Researcher: How can an antibody grip a surface where greasy helical side chains lie among both acidic and basic ones? That is the problem posed by this site on a DUF1902 domain-containing protein from Paracoccus.

The target: MSEAPIVVKVGWDGGAGVWVATSDDVRGLAVEADDFAKLNEKVKLALYDLIELNGFPHKGDEIPLNLVKEDTLSFAECA

The starting antibody Fv: VH: EVQLVESGGGLVQPGGSLRLSCAASEISFRKNILRWVRQAPGKGLEWVSDILQSGVSWYADSVKGRFSISRDNSKNTMYLQMSDLRAEDTAVYYCARGTREAPFAMAVWGQGTTVTVSS VL: DIQMTQSPASLSASVGDRVTISCQASQDILLFLNWYQHKPGRAPKLLIFDASNLYTGVPSRFSGSGSGTHFTLTISSLQPEDIATYYCLQEGGTPHTFGGGTKVEIK

Modeller: It must cover nonpolar surface without stranding charges away from water or a partner. Every structure and binding outcome here is predicted, not measured. Numbering runs sequentially along each chain, and the parent sequence means the best design so far.

Researcher: Do heavy Gln53Pro, Trp58Gly and Arg100Pro, with light Leu31Gly, strengthen the hold on the target?

Modeller: Yes, predicted binding strengthens, and this mutant becomes the parent sequence. In CDR-H2, Pro53 rests against target Asp49, replacing a backbone hydrogen bond, while Gly58 gives up tryptophan's packing and hydrogen bond with target Ala30. The other two positions make no steady contact before or after, and heavy Lys31 loses its salt bridge to target Glu52. These contacts don't explain the gain, and no single swap can be credited.

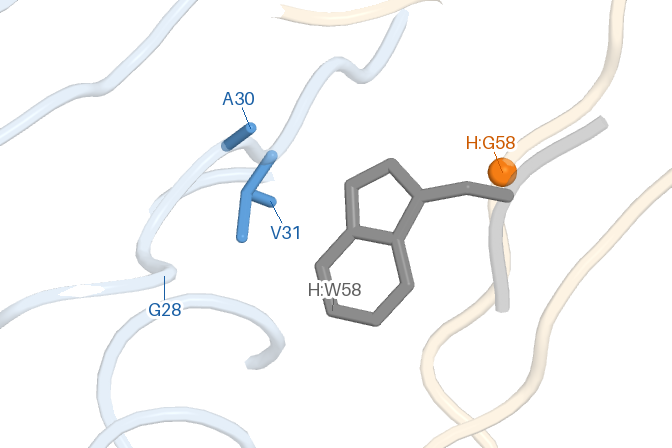
Heavy Trp58Gly near target Gly28, Ala30 and Val31, with the old side chain gray, the new one orange and target residues blue. Here and below, any dashes link polar atoms that lie close in one sampled model; the description keeps to bonds found in a majority of the models.

Researcher: Verdict on heavy Pro53Asp?

Modeller: Strongly detrimental, by prediction. Proline lies against target Asp49, so an aspartate there plausibly repels it, but the mutant has no reliable pose to inspect.

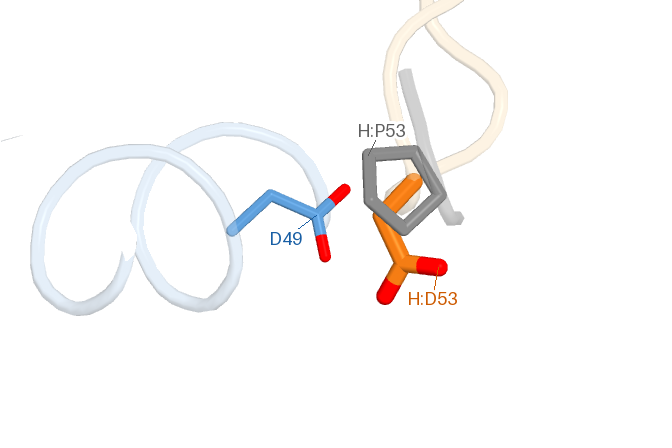
Heavy Pro53Asp, overlaid on the parent's pose, beside target Asp49.

Researcher: Would heavy Ser54Tyr be preferred over the parent sequence?

Modeller: No, neither is predicted to bind better, so serine stays. This CDR-H2 position still touches target Leu45 and keeps its backbone hydrogen bond to Asp49. The side-chain bond to Asp49 goes, perhaps offset by new packing against target Tyr48 and Asp49.

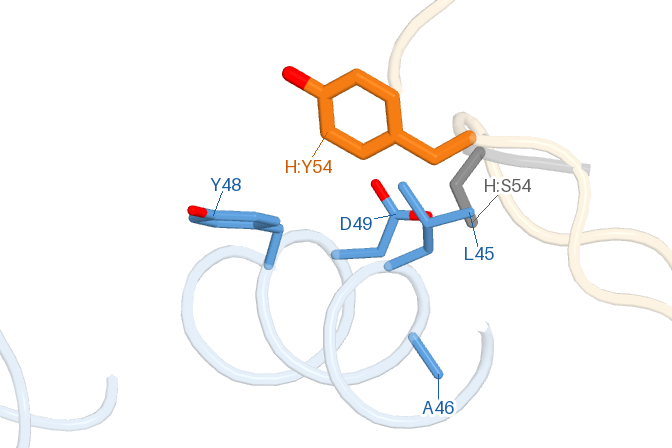
Heavy Ser54Tyr with target Leu45, Tyr48 and Asp49.

Researcher: Is light Phe32Tyr an upgrade or a downgrade?

Modeller: A predicted upgrade, and it is carried forward. Either ring at this CDR-L1 position lies against target Arg27. A hydroxyl may suit those polar surroundings, though the contacts show no reason for the gain.

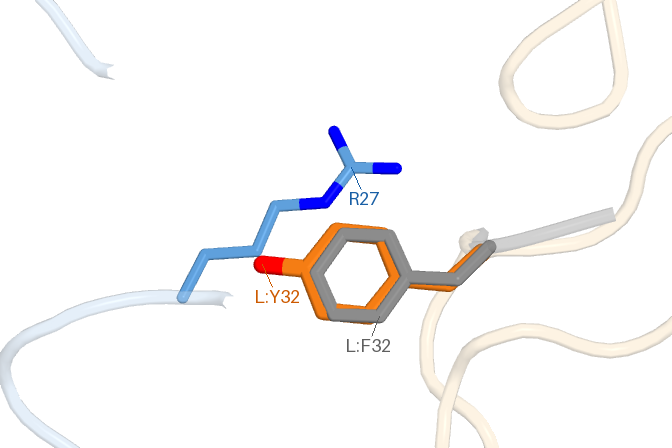
Light Phe32Tyr beside target Arg27.

Researcher: Does heavy Phe104Tyr tighten the grip?

Modeller: No, modelled binding weakens. This CDR-H3 phenylalanine nestles among target Arg27, Leu50, Leu53 and Asn54. Tyrosine adds hydrogen bonds to Asn54 and the Arg27 backbone but loses Leu53, which heavy Pro103 now meets. The new bonds may not repay the cost of stripping water from the hydroxyl.

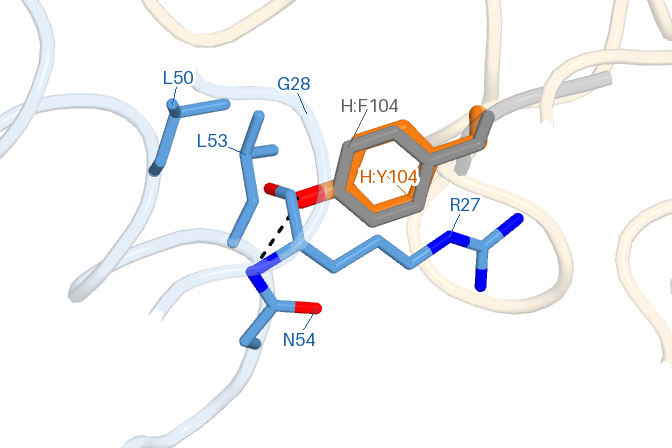
Heavy Phe104Tyr among target Arg27, Leu50, Leu53 and Asn54.

Researcher: What is the verdict on heavy Ser54Asn, Pro103Ser and Phe104Arg with light Thr94Gly?

Modeller: Severely detrimental in the prediction, with no dependable pose. In the parent, heavy Pro103 only grazes target Leu53, as light Thr94 does target Ala30, whereas heavy Ser54 and Phe104 are well engaged. Replacing the ring with a positive charge near target Arg27 is a suspect, but the swaps can't be separated.

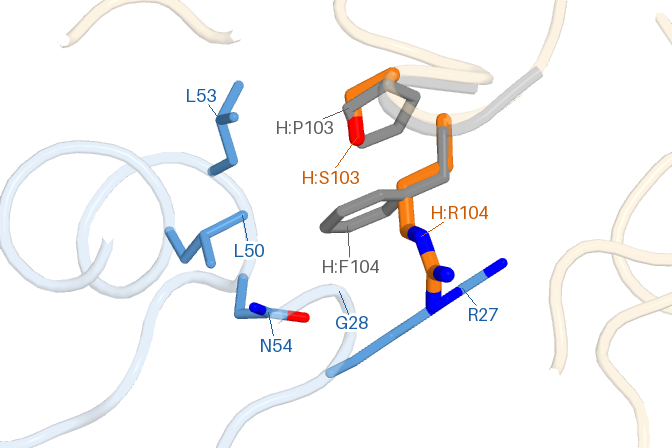
Heavy Phe104Arg and Pro103Ser, overlaid on the parent's pose, near target Arg27, Leu50 and Leu53.

Researcher: Would heavy Phe104Trp be the better choice?

Modeller: No, the parent sequence is expected to bind better. Tryptophan keeps phenylalanine's partners and also reaches target Gly28, so the larger ring may simply fit less comfortably. More contact need not mean a better fit.

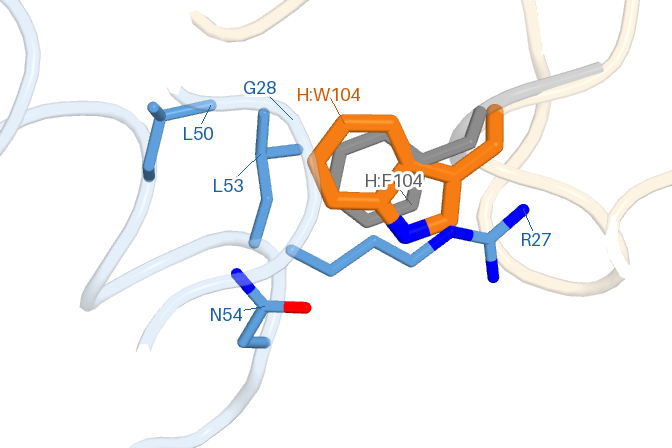
Heavy Phe104Trp with target Arg27, Gly28, Leu50 and Leu53.

Researcher: Upgrade or downgrade for heavy Ser54Ile?

Modeller: A computed downgrade. Isoleucine touches target Leu45 and Asp49 and retains the backbone hydrogen bond. Like tyrosine, it forfeits serine's side-chain bond to Asp49, but it doesn't reach target Tyr48, which may leave that loss unpaid.

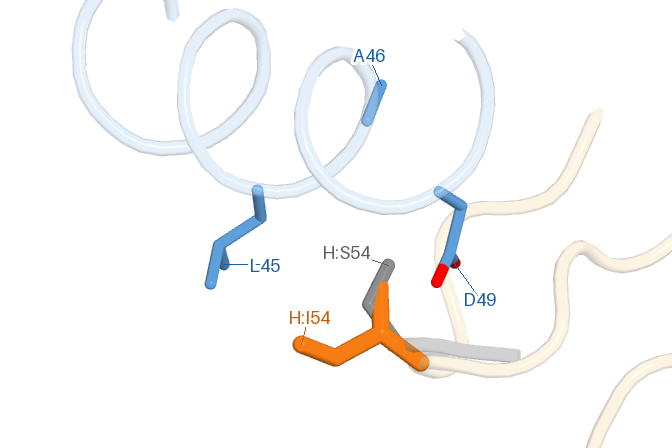
Heavy Ser54Ile with target Leu45, Ala46 and Asp49.

Researcher: Does heavy Pro53Ile strengthen binding?

Modeller: No, predicted binding gets weaker, although isoleucine still touches target Asp49 and restores the backbone hydrogen bond to it. The contacts don't account for this; proline's rigidity may help shape the loop.

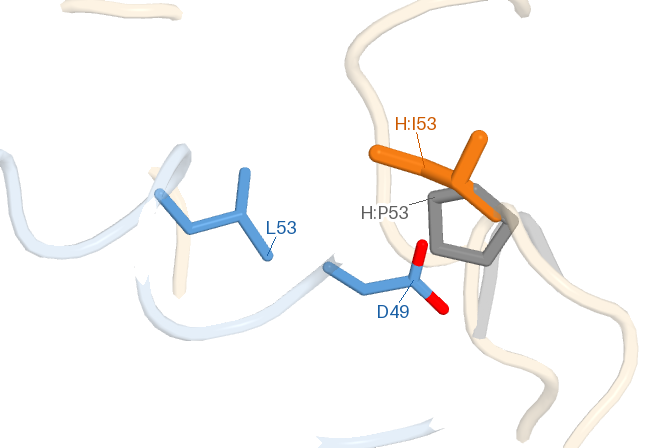
Heavy Pro53Ile near target Asp49 and Leu53.

Researcher: Your verdict on heavy Leu52Phe?

Modeller: Highly detrimental, as modelled. This CDR-H2 leucine fits against Ala46, Asp49 and Leu50 on the target helix. Phenylalanine retains only Leu50, and heavy Val56 also loses target Ala46, suggesting that the bulky ring pushes the loop away.

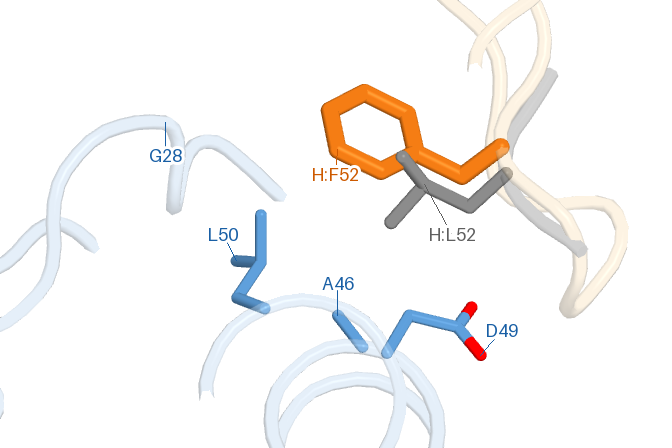
Heavy Leu52Phe with target Ala46, Asp49 and Leu50.

Researcher: Would a mutant with heavy Leu52Ile, Pro53Ser and Ser54Ala plus light Asp50Asn be preferred?

Modeller: No, the parent sequence is predicted to bind far better. All three heavy positions let go of target Asp49: Ile52 keeps only target Leu50, Ser53 shifts to target Leu45, and Ala54 has no stable partner. The light Asp50 salt bridge to target Arg27 becomes a hydrogen bond. Heavy Pro103 gains packing against target Leu53, but any of those losses could outweigh it.

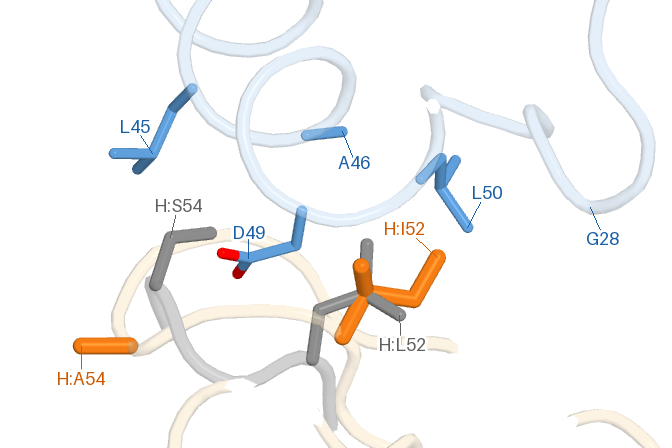
Heavy Leu52Ile and Ser54Ala with target Leu45, Ala46, Asp49 and Leu50.

Researcher: Is light Tyr32Lys a step up or down?

Modeller: A step down in predicted binding. Lysine still lies along target Arg27, but it puts a positive charge beside another, a likely repulsion that neither aromatic ring incurs.

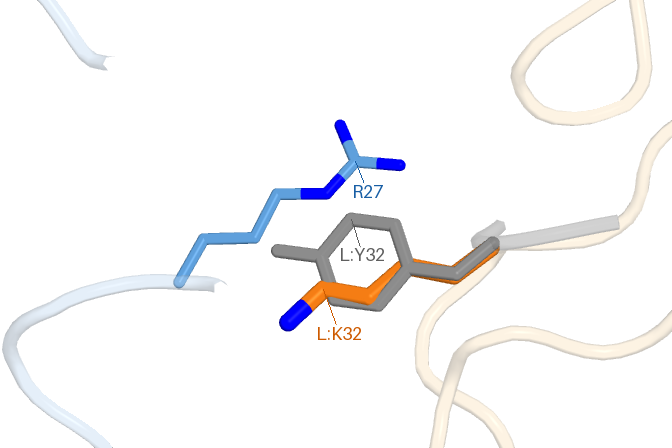
Light Tyr32Lys beside target Arg27.

Researcher: Does heavy Phe104Ile improve the hold?

Modeller: No, computed binding weakens. Of the ring's target partners, isoleucine keeps only Arg27. Heavy Leu52 loses target Leu50 and heavy Val56 loses target Ala46. Meanwhile heavy Pro103 meets target Leu53, light Leu30 meets target Asp24, and light Tyr32 hydrogen-bonds to the target's Ser23 backbone. The antibody seems to shift when this side chain is smaller.

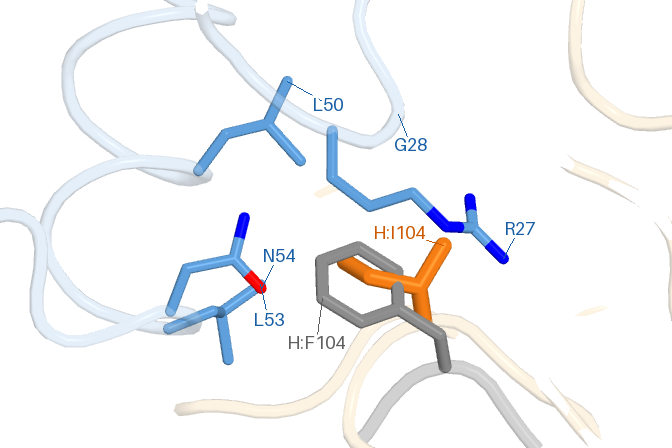
Heavy Phe104Ile with target Arg27, Leu50, Leu53 and Asn54.

Researcher: Verdict on heavy Lys31Arg, Pro53Ser, Pro103Ser and Phe104Pro together?

Modeller: Predicted to be very detrimental, and no trustworthy pose emerges. In this parent, Lys31 of CDR-H1 again pairs with target Glu52. The mutant alters that residue, removes the ring lying against target Leu50 and Leu53, and changes prolines in two loops. Both packing and loop shape could suffer, with no swap isolated.

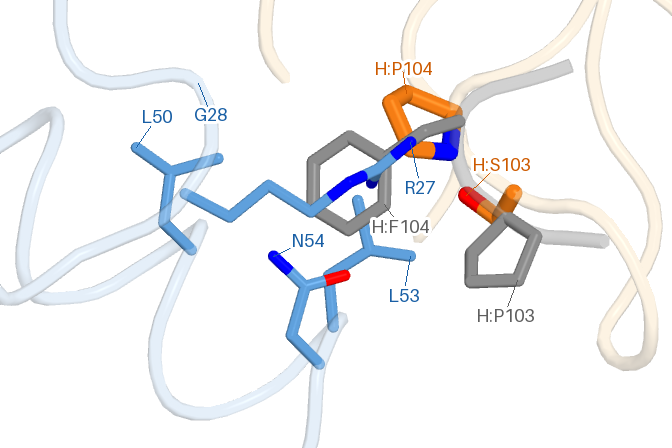
Heavy Phe104Pro and Pro103Ser near target Arg27, Leu50 and Leu53.

Researcher: Would light Asp50Glu be favored over the parent sequence?

Modeller: No, the parent is expected to bind better. This CDR-L2 position keeps its salt bridge to target Arg27 and adds packing there, so lost contact isn't the cause. The longer, more flexible acid may cost more to hold in place.

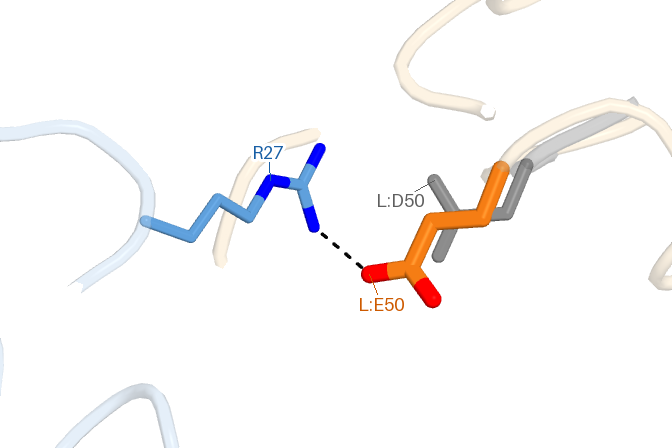
Light Asp50Glu beside target Arg27.

Researcher: Is heavy Ser54Arg an upgrade or a downgrade?

Modeller: A large predicted upgrade, and it joins the parent sequence. Arginine replaces serine's side-chain hydrogen bond to target Asp49 with a salt bridge, keeps the backbone bond, and stretches over target Leu45, Tyr48 and Asp49. It appears to combine tyrosine's reach with the polar partnership that tyrosine and isoleucine give up.

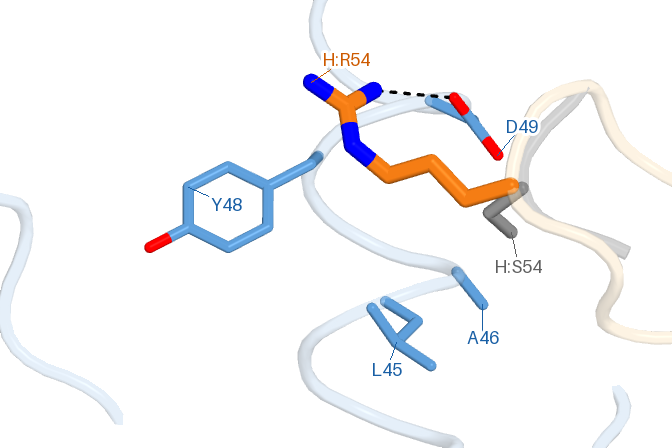
Heavy Ser54Arg with target Leu45, Tyr48 and Asp49.

Researcher: With that arginine present, does heavy Pro53Asp strengthen binding?

Modeller: No, predicted binding gets weaker, so proline stays. Aspartate trades proline's packing for a backbone hydrogen bond to target Asp49, but the two negative charges sit close and probably repel. Heavy Lys31 gains a contact with target Glu52, apparently too little to compensate.

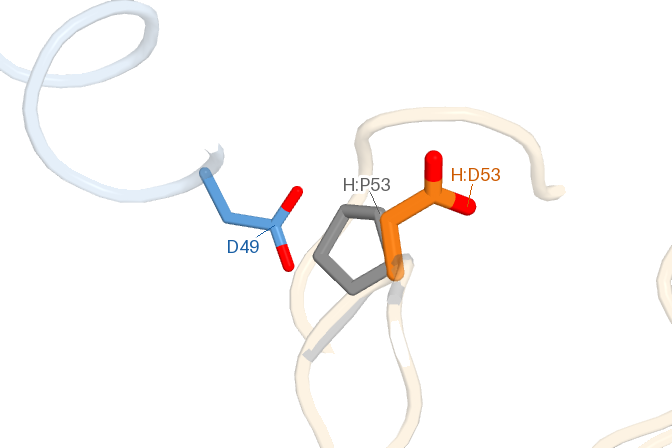
Heavy Pro53Asp beside target Asp49.

Researcher: Which design comes out best overall?

Modeller: The one carrying heavy Gln53Pro, Ser54Arg, Trp58Gly and Arg100Pro with light Leu31Gly and Phe32Tyr. It is predicted to bind far better than the start, with a confidently modelled interface.

Its sequence: VH: EVQLVESGGGLVQPGGSLRLSCAASEISFRKNILRWVRQAPGKGLEWVSDILPRGVSGYADSVKGRFSISRDNSKNTMYLQMSDLRAEDTAVYYCARGTPEAPFAMAVWGQGTTVTVSS VL: DIQMTQSPASLSASVGDRVTISCQASQDILGYLNWYQHKPGRAPKLLIFDASNLYTGVPSRFSGSGSGTHFTLTISSLQPEDIATYYCLQEGGTPHTFGGGTKVEIK

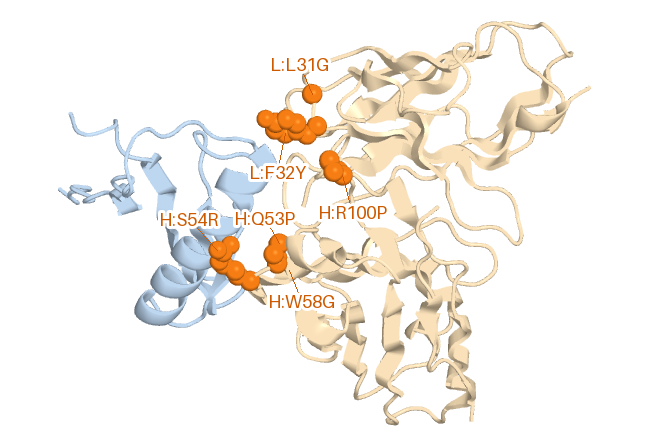
The whole final complex, target pale blue and antibody pale orange, with side chains that differ from the start as orange spheres.

Researcher: So what does this target want from a binder?

Modeller: Along the target helix, the predictions favor heavy Leu52 for a close nonpolar fit, rigid heavy Pro53, and long, positive heavy Arg54 to pair with target Asp49 while covering Leu45 and Tyr48. Between the helix and target Arg27, they favor phenylalanine at heavy 104 over larger, smaller or more polar replacements. Around Arg27 itself, they prefer a tyrosine ring at light 32 and a short acid at light 50. Heavy Ile33 and Val56 add helix packing and heavy Lys64 pairs with target Glu32, though no swap tests them.

The predictions argue against an acid beside target Asp49, a base beside target Arg27, and a bulky ring at heavy 52. Nor do they reliably reward an extra hydrogen bond or contact, so shape and charge look like the better guides.